Side-chain swaps in a nanobody modelled against a YbgC/FadM family thioesterase

A protein surface that mixes exposed hydrophobic side chains with charged ones poses a twofold chemical problem: a binder has to cover the nonpolar parts without stranding the polar groups beside them. The site considered here, on a YbgC/FadM family acyl-CoA thioesterase from Alphaproteobacteria, was such a surface, assembled from helices, strands and a loop. The binder was a nanobody of 112 residues.

Target sequence: MEADAEAGQRGREEHAFPVRIYYEDTDAGGIVYHAAYLRFAERARTELLRQLGYSNRCIAFAVVDCTVRYRRPARLDDALEVRTRPVEVGGATLSLAQSIWRAGELLVTLRIRIASLGDNGRPRRLPARLRHDFAQLQGEMGEG

Starting nanobody: EVQLVESGGGLVQAGGSLRLSCVASGITLNRYNYAWYRQPPGNERDWVATILGSIIRYADSVKGRFTVSRDNAKNTLYLQMNSLEPEDTATYYCWDGGNQIWGQGTLVTVSS

A model of the two together, with the target as the first chain:
């Protein structure tokens, strides 16, 4: 409860990406399918990178691991906000905390680690500029 | 209902300056997720600058010459463009990343 409130306060300075829920996002039970949240989170990360000047053509990423906690469901027509902040910047990997909100209500949290890929599909070192950008964001958005 | 309106474009001599404004209506600029883009004639839309919270980032081609800022009281974003070059000729768009809304664009023409 307190942790959720503090995450909400820090979320005001996090990267924010809006998502509207459509029928295709819901399952037979009328709620958003659990895997859909992973797609929303991925779109948010993509937009963050694009806004910082890194396109898919310049840097390819793969998910190394992901932990998701489903707290409350989203439903058709919900307007959601995906918030993203970095929690660890490694040599070849970037760890992010993402959260998905409906207004002031926390629905889903994710911890995700992504790796920069070389042309051969194996991990490669993150560009120095990218590492510096995410380290700066980490300092400004707080630590996970 | 929700819109972004750019202004301040026009014809300017190389080496000159322009200040672009982007006024938001129907939304509040407190989401921290904004950018400027430009589209040169016959080309794709290129990223120019981003405001993300207190982080401000610029494309290498404009760094040191362009400055972004915002005035929350006036619900307005600004792009100050100095030392303009003919290569800066483009239609400039502001973008609200939180609402994913584009402005209509304002044309900047830099003559040599």
């Amino acid at each position: 409860m307190e942790a959720d409130a503090e995450a909400g306060q820090r979320g005001r300075e996090e990267h924010a990406f809006p998502v509207r829920i459509y029928y295709e996002d819901t399952d037979a039970g009328g709620i958003v399918y659990h895997a859909a949240y992973l797609r929303f989170a991925e779109r948010a990360r993509t937009e963050l990178l694009r806004q910082l000047g890194y396109s898919n053509r310049c840097i390819a990423f793969a998910v190394v691991d992901c932990t998701v906690r489903y707290r409350r469901p989203a439903r058709l027509d919900d307007a959601l906000e995906v918030r993203t902040r970095p929690v660890e910047v490694g040599g070849a990997t970037l760890s992010l905390a993402q959260s998905i909100w409906r207004a002031g209500e926390l629905l889903v949290t994710l911890r995700i680690r992504i790796a920069s890929l070389g042309d051969n599909g194996r991990p490669r070192r993150l560009p120095a500029r990218l590492r510096h950008d995410f380290a700066q964001l980490q300092g400004e958005m707080g630590e996970g | 209902e929700v819109q972004l309106v750019e202004s301040g474009g026009g014809l300017v001599q190389a080496g000159g300056s322009l200040r672009l404004s982007c006024v938001a209506s129907g939304i509040t600029l407190n989401r921290y997720n904004y950018a400027w883009y430009r589209q040169p004639p016959g080309n794709e839309r290129d990223w120019v600058a981003t405001i993300l919270g207190s982080i401000i980032r610029y494309a290498d081609s404009v760094k040191g010459r362009f400055t972004v800022s915002r005035d929350n009281a006036k619900n307005t974003l600004y792009l100050q463009m100095n030392s303009l070059e003919p290569e800066d000729t483009a239609t400039y768009y502001c973008w609200d990343g939180g609402n994913q809304i584009w402005g209509q664009g304002t044309l900047v023409t830099v003559s040599s």

All structures and all gains or losses in binding were computed, and none was checked by experiment. Residues are numbered sequentially along each chain, not by an antibody scheme. Each round was built on the parent sequence, meaning the best design up to that point, and was compared with it.

In the starting model, the binder's CDR2 lay against helical residues of the target, including Gln51, Asp133, Gln136, Leu137 and Glu140. CDR1 met the target's strands at His15, Ala16 and Glu81, and CDR3 reached Phe17, Pro18 and Gln51.

Round 1 made the swap L52V in CDR2, where the binder's leucine had packed against target Leu137. The modelled interaction became much stronger, and the variant became the parent sequence. Val52 kept the Leu137 contact and added the target's Gln51 and Leu52. Elsewhere, binder Tyr32 came against target His15 and binder Arg57 against target Arg129, while hydrogen bonds from binder Tyr37 to target Arg50 and from binder Thr50 to the target Gln51 backbone were lost. The shorter, branched side chain probably let the loop settle more closely onto the hydrophobic patch.

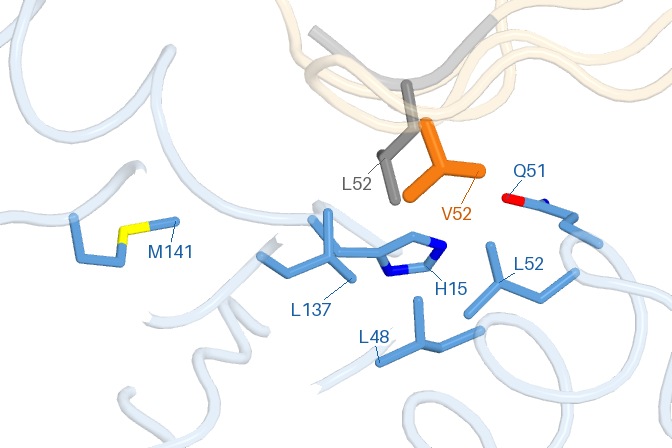
The L52V swap beside target Gln51, Leu52 and Leu137, with the old side chain in gray, the new one in orange and target residues in blue. In every panel, a dashed line is a polar contact in that particular model; some don't hold up in repeat predictions, and the text doesn't count them.

Round 2 introduced G98Q in CDR3, at a glycine that only grazed target Ala16, Phe17, Pro18 and Glu81. The variant scored below the parent sequence and was dropped. Gln98 packed against Ala16 and Glu81 and formed a hydrogen bond to the latter, so the added contacts did not explain the loss. The cost of confining a long polar side chain may have outweighed them.

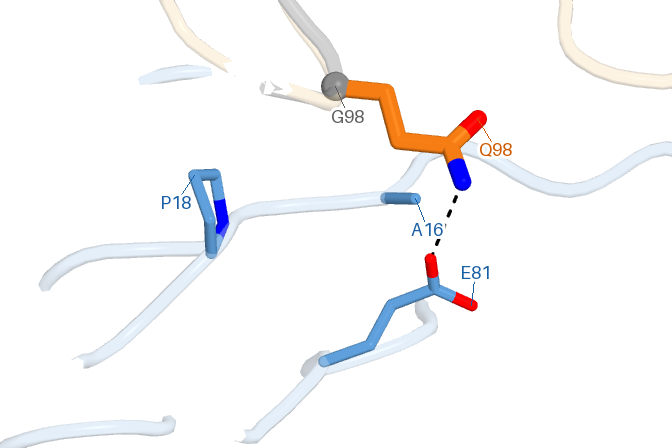
The G98Q swap with target Ala16, Pro18 and Glu81.

Round 3 combined N30A+N33G+N99K+Q100D. In CDR1, Asn30 had been marginally near target Arg12, whereas Asn33 packed on His15 and hydrogen-bonded to both that residue and the Ala16 backbone. In CDR3, Asn99 brushed target Pro18, and Gln100 rested on Phe17 and Pro18. The set was predicted to be strongly deleterious, and no reliable binding pose emerged. Removal of the Asn33 hydrogen bonds was a plausible cause, although the swaps could not be separated.

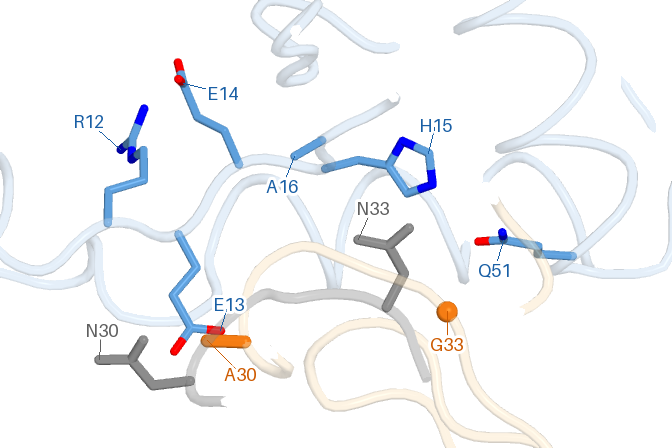
The N33G and N30A swaps near target Arg12, His15 and Ala16.

Round 4 tested N33H+V52D+I55Y+G97Y. Besides Asn33 on the strand and Val52 on the hydrophobic patch, it replaced CDR2 Ile55, which packed on target Leu52, Asp133, Gln136 and Leu137, and CDR3 Gly97, which lay just within reach of Ala16 and Pro18. This variant fell far below the parent sequence and could not be placed on the target with confidence. A carboxylate among leucines would be costly to bury, and the new rings may have crowded the interface, but no single swap could be blamed.

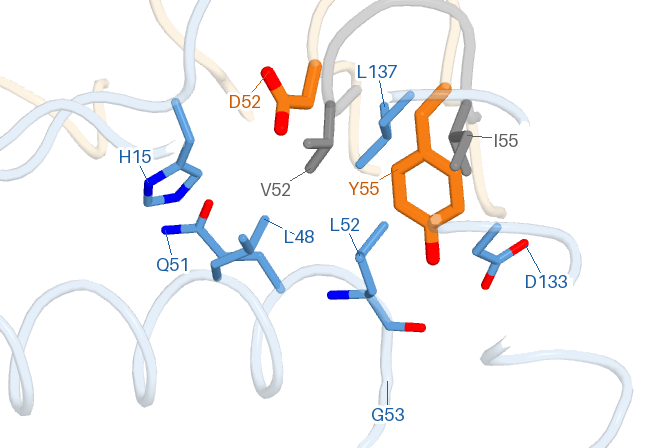
The I55Y and V52D swaps with target Gln51, Leu52, Asp133 and Leu137.

In round 5, the swaps were N30Y+G53Y+I55H+N99L. Binder Asn30 and Asn99 had made only glancing contacts, as had CDR2 Gly53 with target Leu137 and Glu140, while Ile55 was well packed against the helices. The modelled interaction was far weaker, with no dependable pose. Two rings placed close together in CDR2 may have been more than that loop could accommodate, though the other swaps could also have contributed.

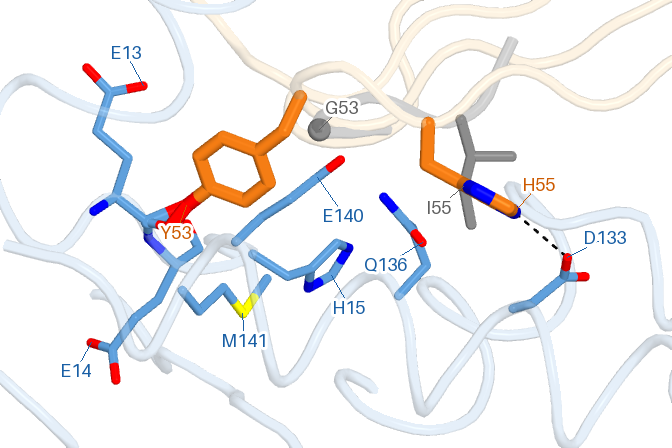
The I55H and G53Y swaps near target Asp133, Gln136, Glu140 and Met141.

Round 6 examined Y32N in CDR1. The tyrosine had lain across target Glu13, Glu14 and His15 and formed a hydrogen bond with Glu140. The swap was predicted to be deleterious and was not kept. Asn32 touched only Glu13, packing against it and bonding to its backbone. The small amide apparently could not replace a ring broad enough to span the gap between the target's loop and helix.

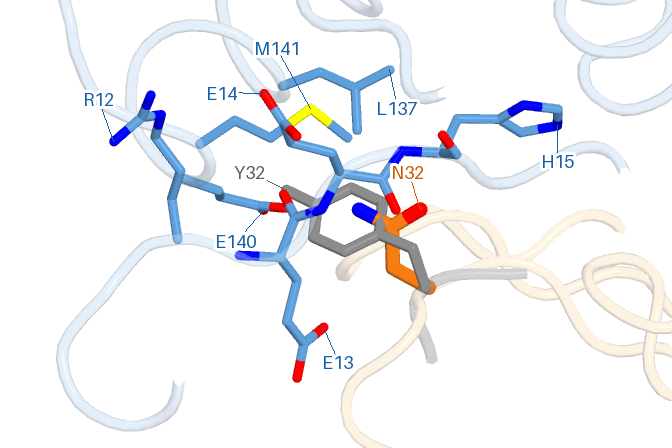
The Y32N swap with target Glu13, Glu14, His15 and Glu140.

Round 7 brought together R31E+N33K+V52I+G53D. Binder Arg31, paired with target Glu81 in the starting model, by then only skimmed Arg12; Asn33, Val52 and Gly53 sat as described above. The combination scored far below the parent sequence, and its position on the target was uncertain. It put new carboxylates near an acidic part of the target and also removed the Asn33 amide, either of which might have been responsible. The conservative V52I could not be judged in this company.

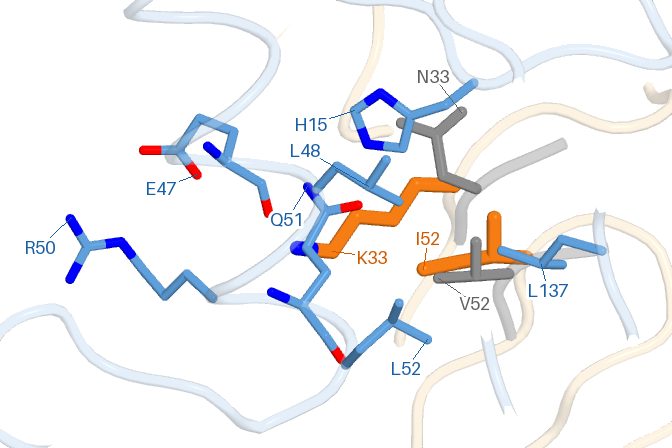
The N33K and V52I swaps with target His15, Gln51, Leu52 and Leu137.

Round 8 took I55H alone, replacing the isoleucine that nestled among target Leu52, Asp133, Gln136 and Leu137. The modelled interaction weakened sharply, leaving no trustworthy pose. A flat, polar imidazole was presumably a poor substitute for a branched aliphatic group against the target's leucines. This swap could by itself have accounted for the result of round 5.

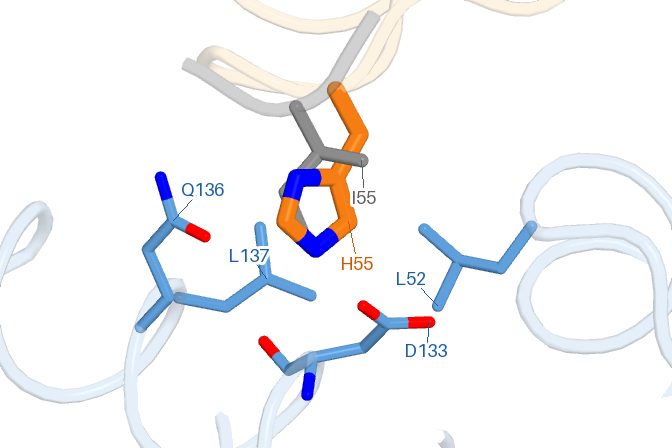
The I55H swap among target Leu52, Asp133, Gln136 and Leu137.

Round 9 applied G53E to the CDR2 glycine at the edge of target Leu137 and Glu140. A strongly deleterious effect was predicted, and the complex was not modelled with confidence. Repulsion from Glu140 was one possible reason; others were a lack of room or a backbone shape that required glycine. The latter two would also fit the variant carrying tyrosine here. Sparse contacts evidently did not mean that a position was free to vary.

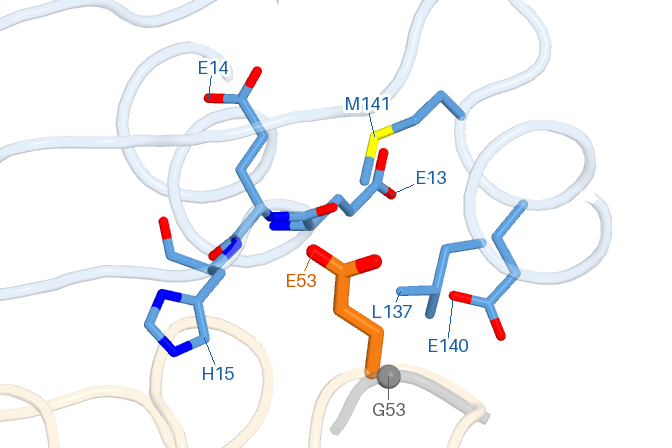
The G53E swap near target Leu137, Glu140 and Met141.

Round 10 made N99R in CDR3, where the asparagine had been in faint contact with target Pro18. The variant scored above the parent sequence and replaced it. Arg99 touched Pro18 just as lightly and made no new contact, so the interface offered no direct explanation. Longer-range attraction to the target's acidic residues was conceivable but unproven.

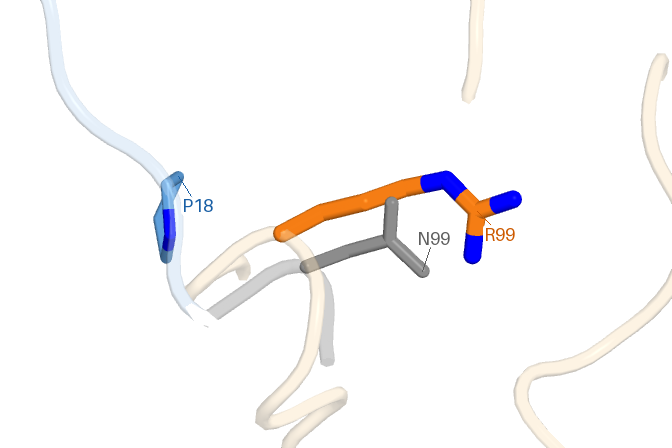
The N99R swap beside target Pro18.

Round 11 returned to binder Gly98, loosely adjacent to target Ala16, Phe17, Pro18 and Glu81, with G98A. The swap was predicted to be about neutral, and the parent sequence was retained. The new methyl group packed on Ala16, while binder Arg57 lost its packing against target Arg129. Taken with round 2, this suggested that the position tolerated a small side chain better than a long one.

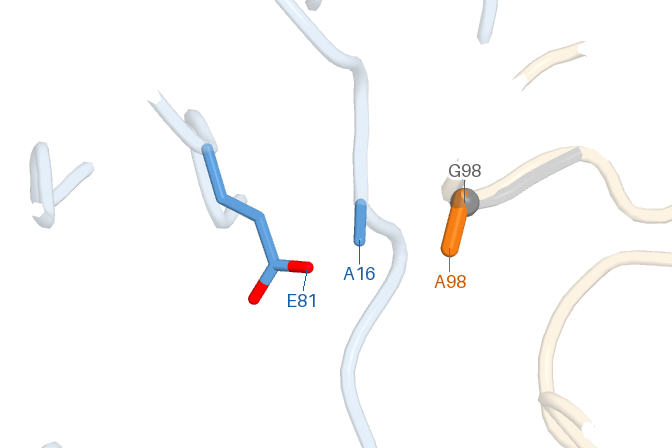
The G98A swap with target Ala16 and Glu81.

Round 12 comprised Y32F+Y34T+G98A+Q100D. In this parent sequence, binder Tyr32 packed on target Glu13, Glu14, His15 and Met141, and Tyr34 had no persistent target contact. Gly98 still grazed the strands, and Gln100 lay on target Phe17 and Pro18. The set was predicted to be beneficial, and all four swaps were carried forward. Phe32 kept the tyrosine's packing and extended it to Leu137 and Glu140. Thr34 stayed clear of the target, Ala98 met Ala16, and Asp100 retained only a light touch on Pro18.

The surrounding contacts shifted too. Binder Asn30 gained a hydrogen bond to the target Glu14 backbone, the Arg31 backbone bonded to Glu13, and Asn33 exchanged its hydrogen bond to His15 for one to Gln51. Binder Arg57 and Trp95 ceased to pack on target Arg129 and Gln51, respectively. Losing the hydroxyl may have let the ring at position 32 sit closer to the helix, but the gain belonged to the set as a whole; only G98A had been tried alone, with little effect.

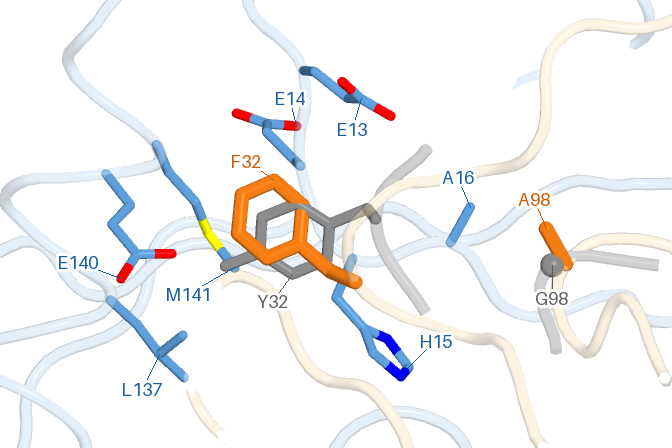
The Y32F and G98A swaps with target Glu13, His15, Ala16, Leu137 and Met141.

Round 13 introduced R57A in CDR2. The arginine had formed a salt bridge with target Asp133, packed on target Leu52 and hydrogen-bonded to its backbone, while also lying near the like charge of Arg129. The modelled interaction became much weaker, and the swap was discarded. Ala57 made only slight contact with target Gln51, and a new hydrogen bond from binder Arg31 to the Glu140 backbone did not compensate. The arginine's bonds and packing were probably worth far more than any relief of repulsion.

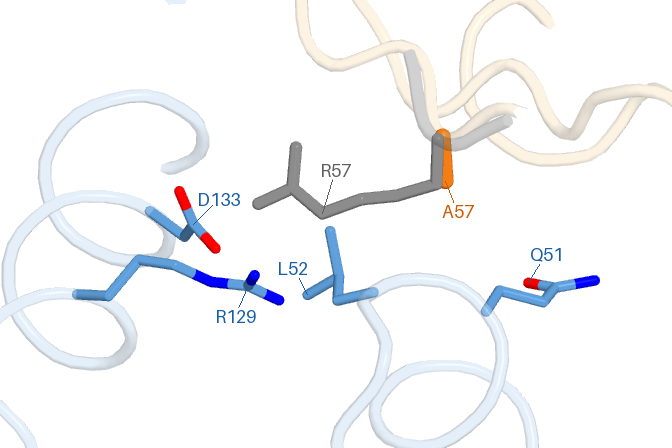
The R57A swap with target Gln51, Leu52, Arg129 and Asp133.

Round 14 tested R31H+N33Q+V52Y+A98V. Binder Arg31 now engaged target Glu13 through packing, a salt bridge and a backbone hydrogen bond, and Asn33 linked His15, Ala16 and Gln51. Val52 occupied the leucine patch, and Ala98 lay on target Ala16. The result was far below the parent sequence, without a credible pose. The set removed a salt bridge and enlarged side chains at three packed positions, so several causes were possible.

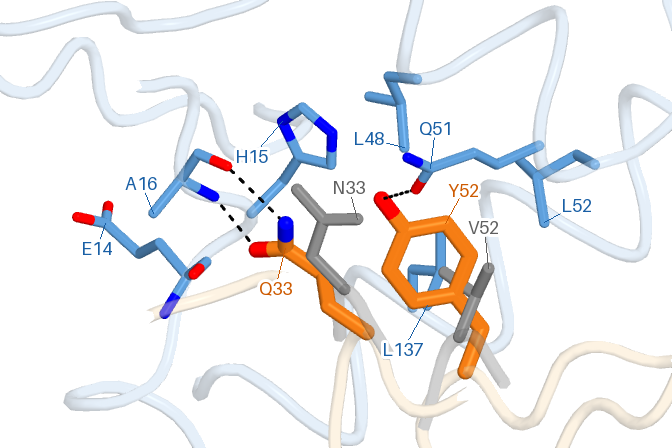
The V52Y and N33Q swaps with target His15, Ala16, Gln51, Leu52 and Leu137.

Round 15 applied N33L alone to the CDR1 asparagine that packed on target His15 and hydrogen-bonded to Gln51 and the Ala16 backbone. This was predicted to be highly deleterious, and no well-defined complex was obtained. Leucine is close to asparagine in size but cannot form side-chain hydrogen bonds, which pointed to the amide as the important feature. The combinations carrying glycine, histidine, lysine or glutamine here had also fared badly, consistent with a need for both that chemistry and that reach.

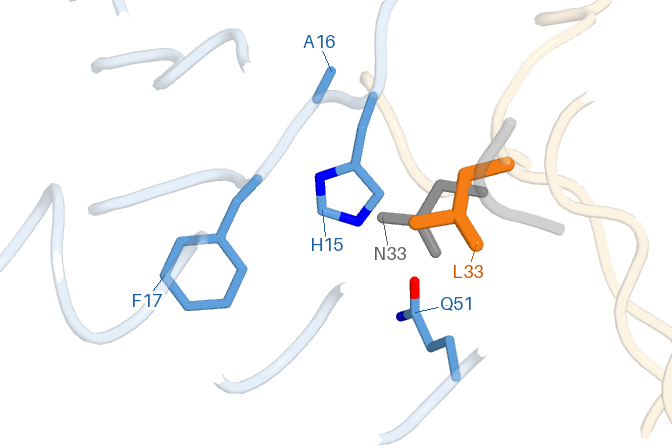
The N33L swap with target His15, Ala16, Phe17 and Gln51.

The best design overall was that of round 12, carrying Y32F+Y34T+L52V+G98A+N99R+Q100D relative to the start. It scored far above the starting nanobody, and its interface was predicted with confidence.

Final nanobody: EVQLVESGGGLVQAGGSLRLSCVASGITLNRFNTAWYRQPPGNERDWVATIVGSIIRYADSVKGRFTVSRDNAKNTLYLQMNSLEPEDTATYYCWDGARDIWGQGTLVTVSS

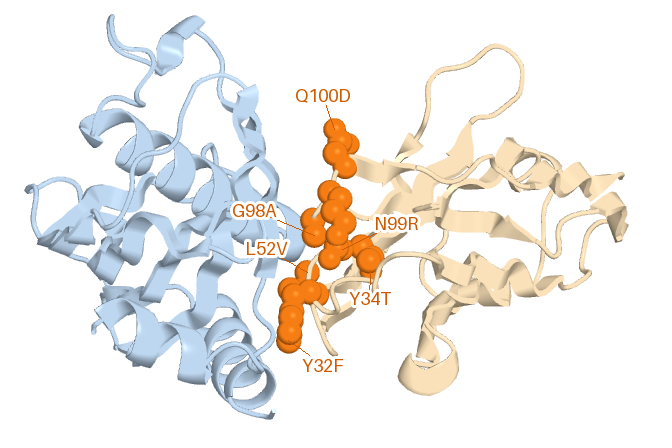
The whole final complex, with the target in pale blue, the binder in pale orange and side chains that differ from the start as orange spheres.

The predictions favored an interface carried mainly by CDR1 and CDR2. On the target's patch of Leu52 and Leu137, they preferred compact, branched hydrophobic residues, valine at binder position 52 and isoleucine at 55, with glycine kept at 53. They favored an aromatic ring at 32 spanning the target's loop and helix, asparagine at 33 bonding to the Ala16 backbone and Gln51, and arginine at 57 paired with Asp133. Binder Asn30, Arg31 and Ser54 supplied further polar contacts to target Glu13, Glu14, Gln136 and Glu140, although none was tested alone. In CDR3, glycine or alanine suited position 98, and arginine was preferred to asparagine at 99 for reasons that remained unclear. The changes to avoid, by these predictions, were shrinking the ring at 32, removing the amide at 33, placing an acid at 53 or a polar ring at 55, truncating Arg57, and putting a long polar side chain at 98.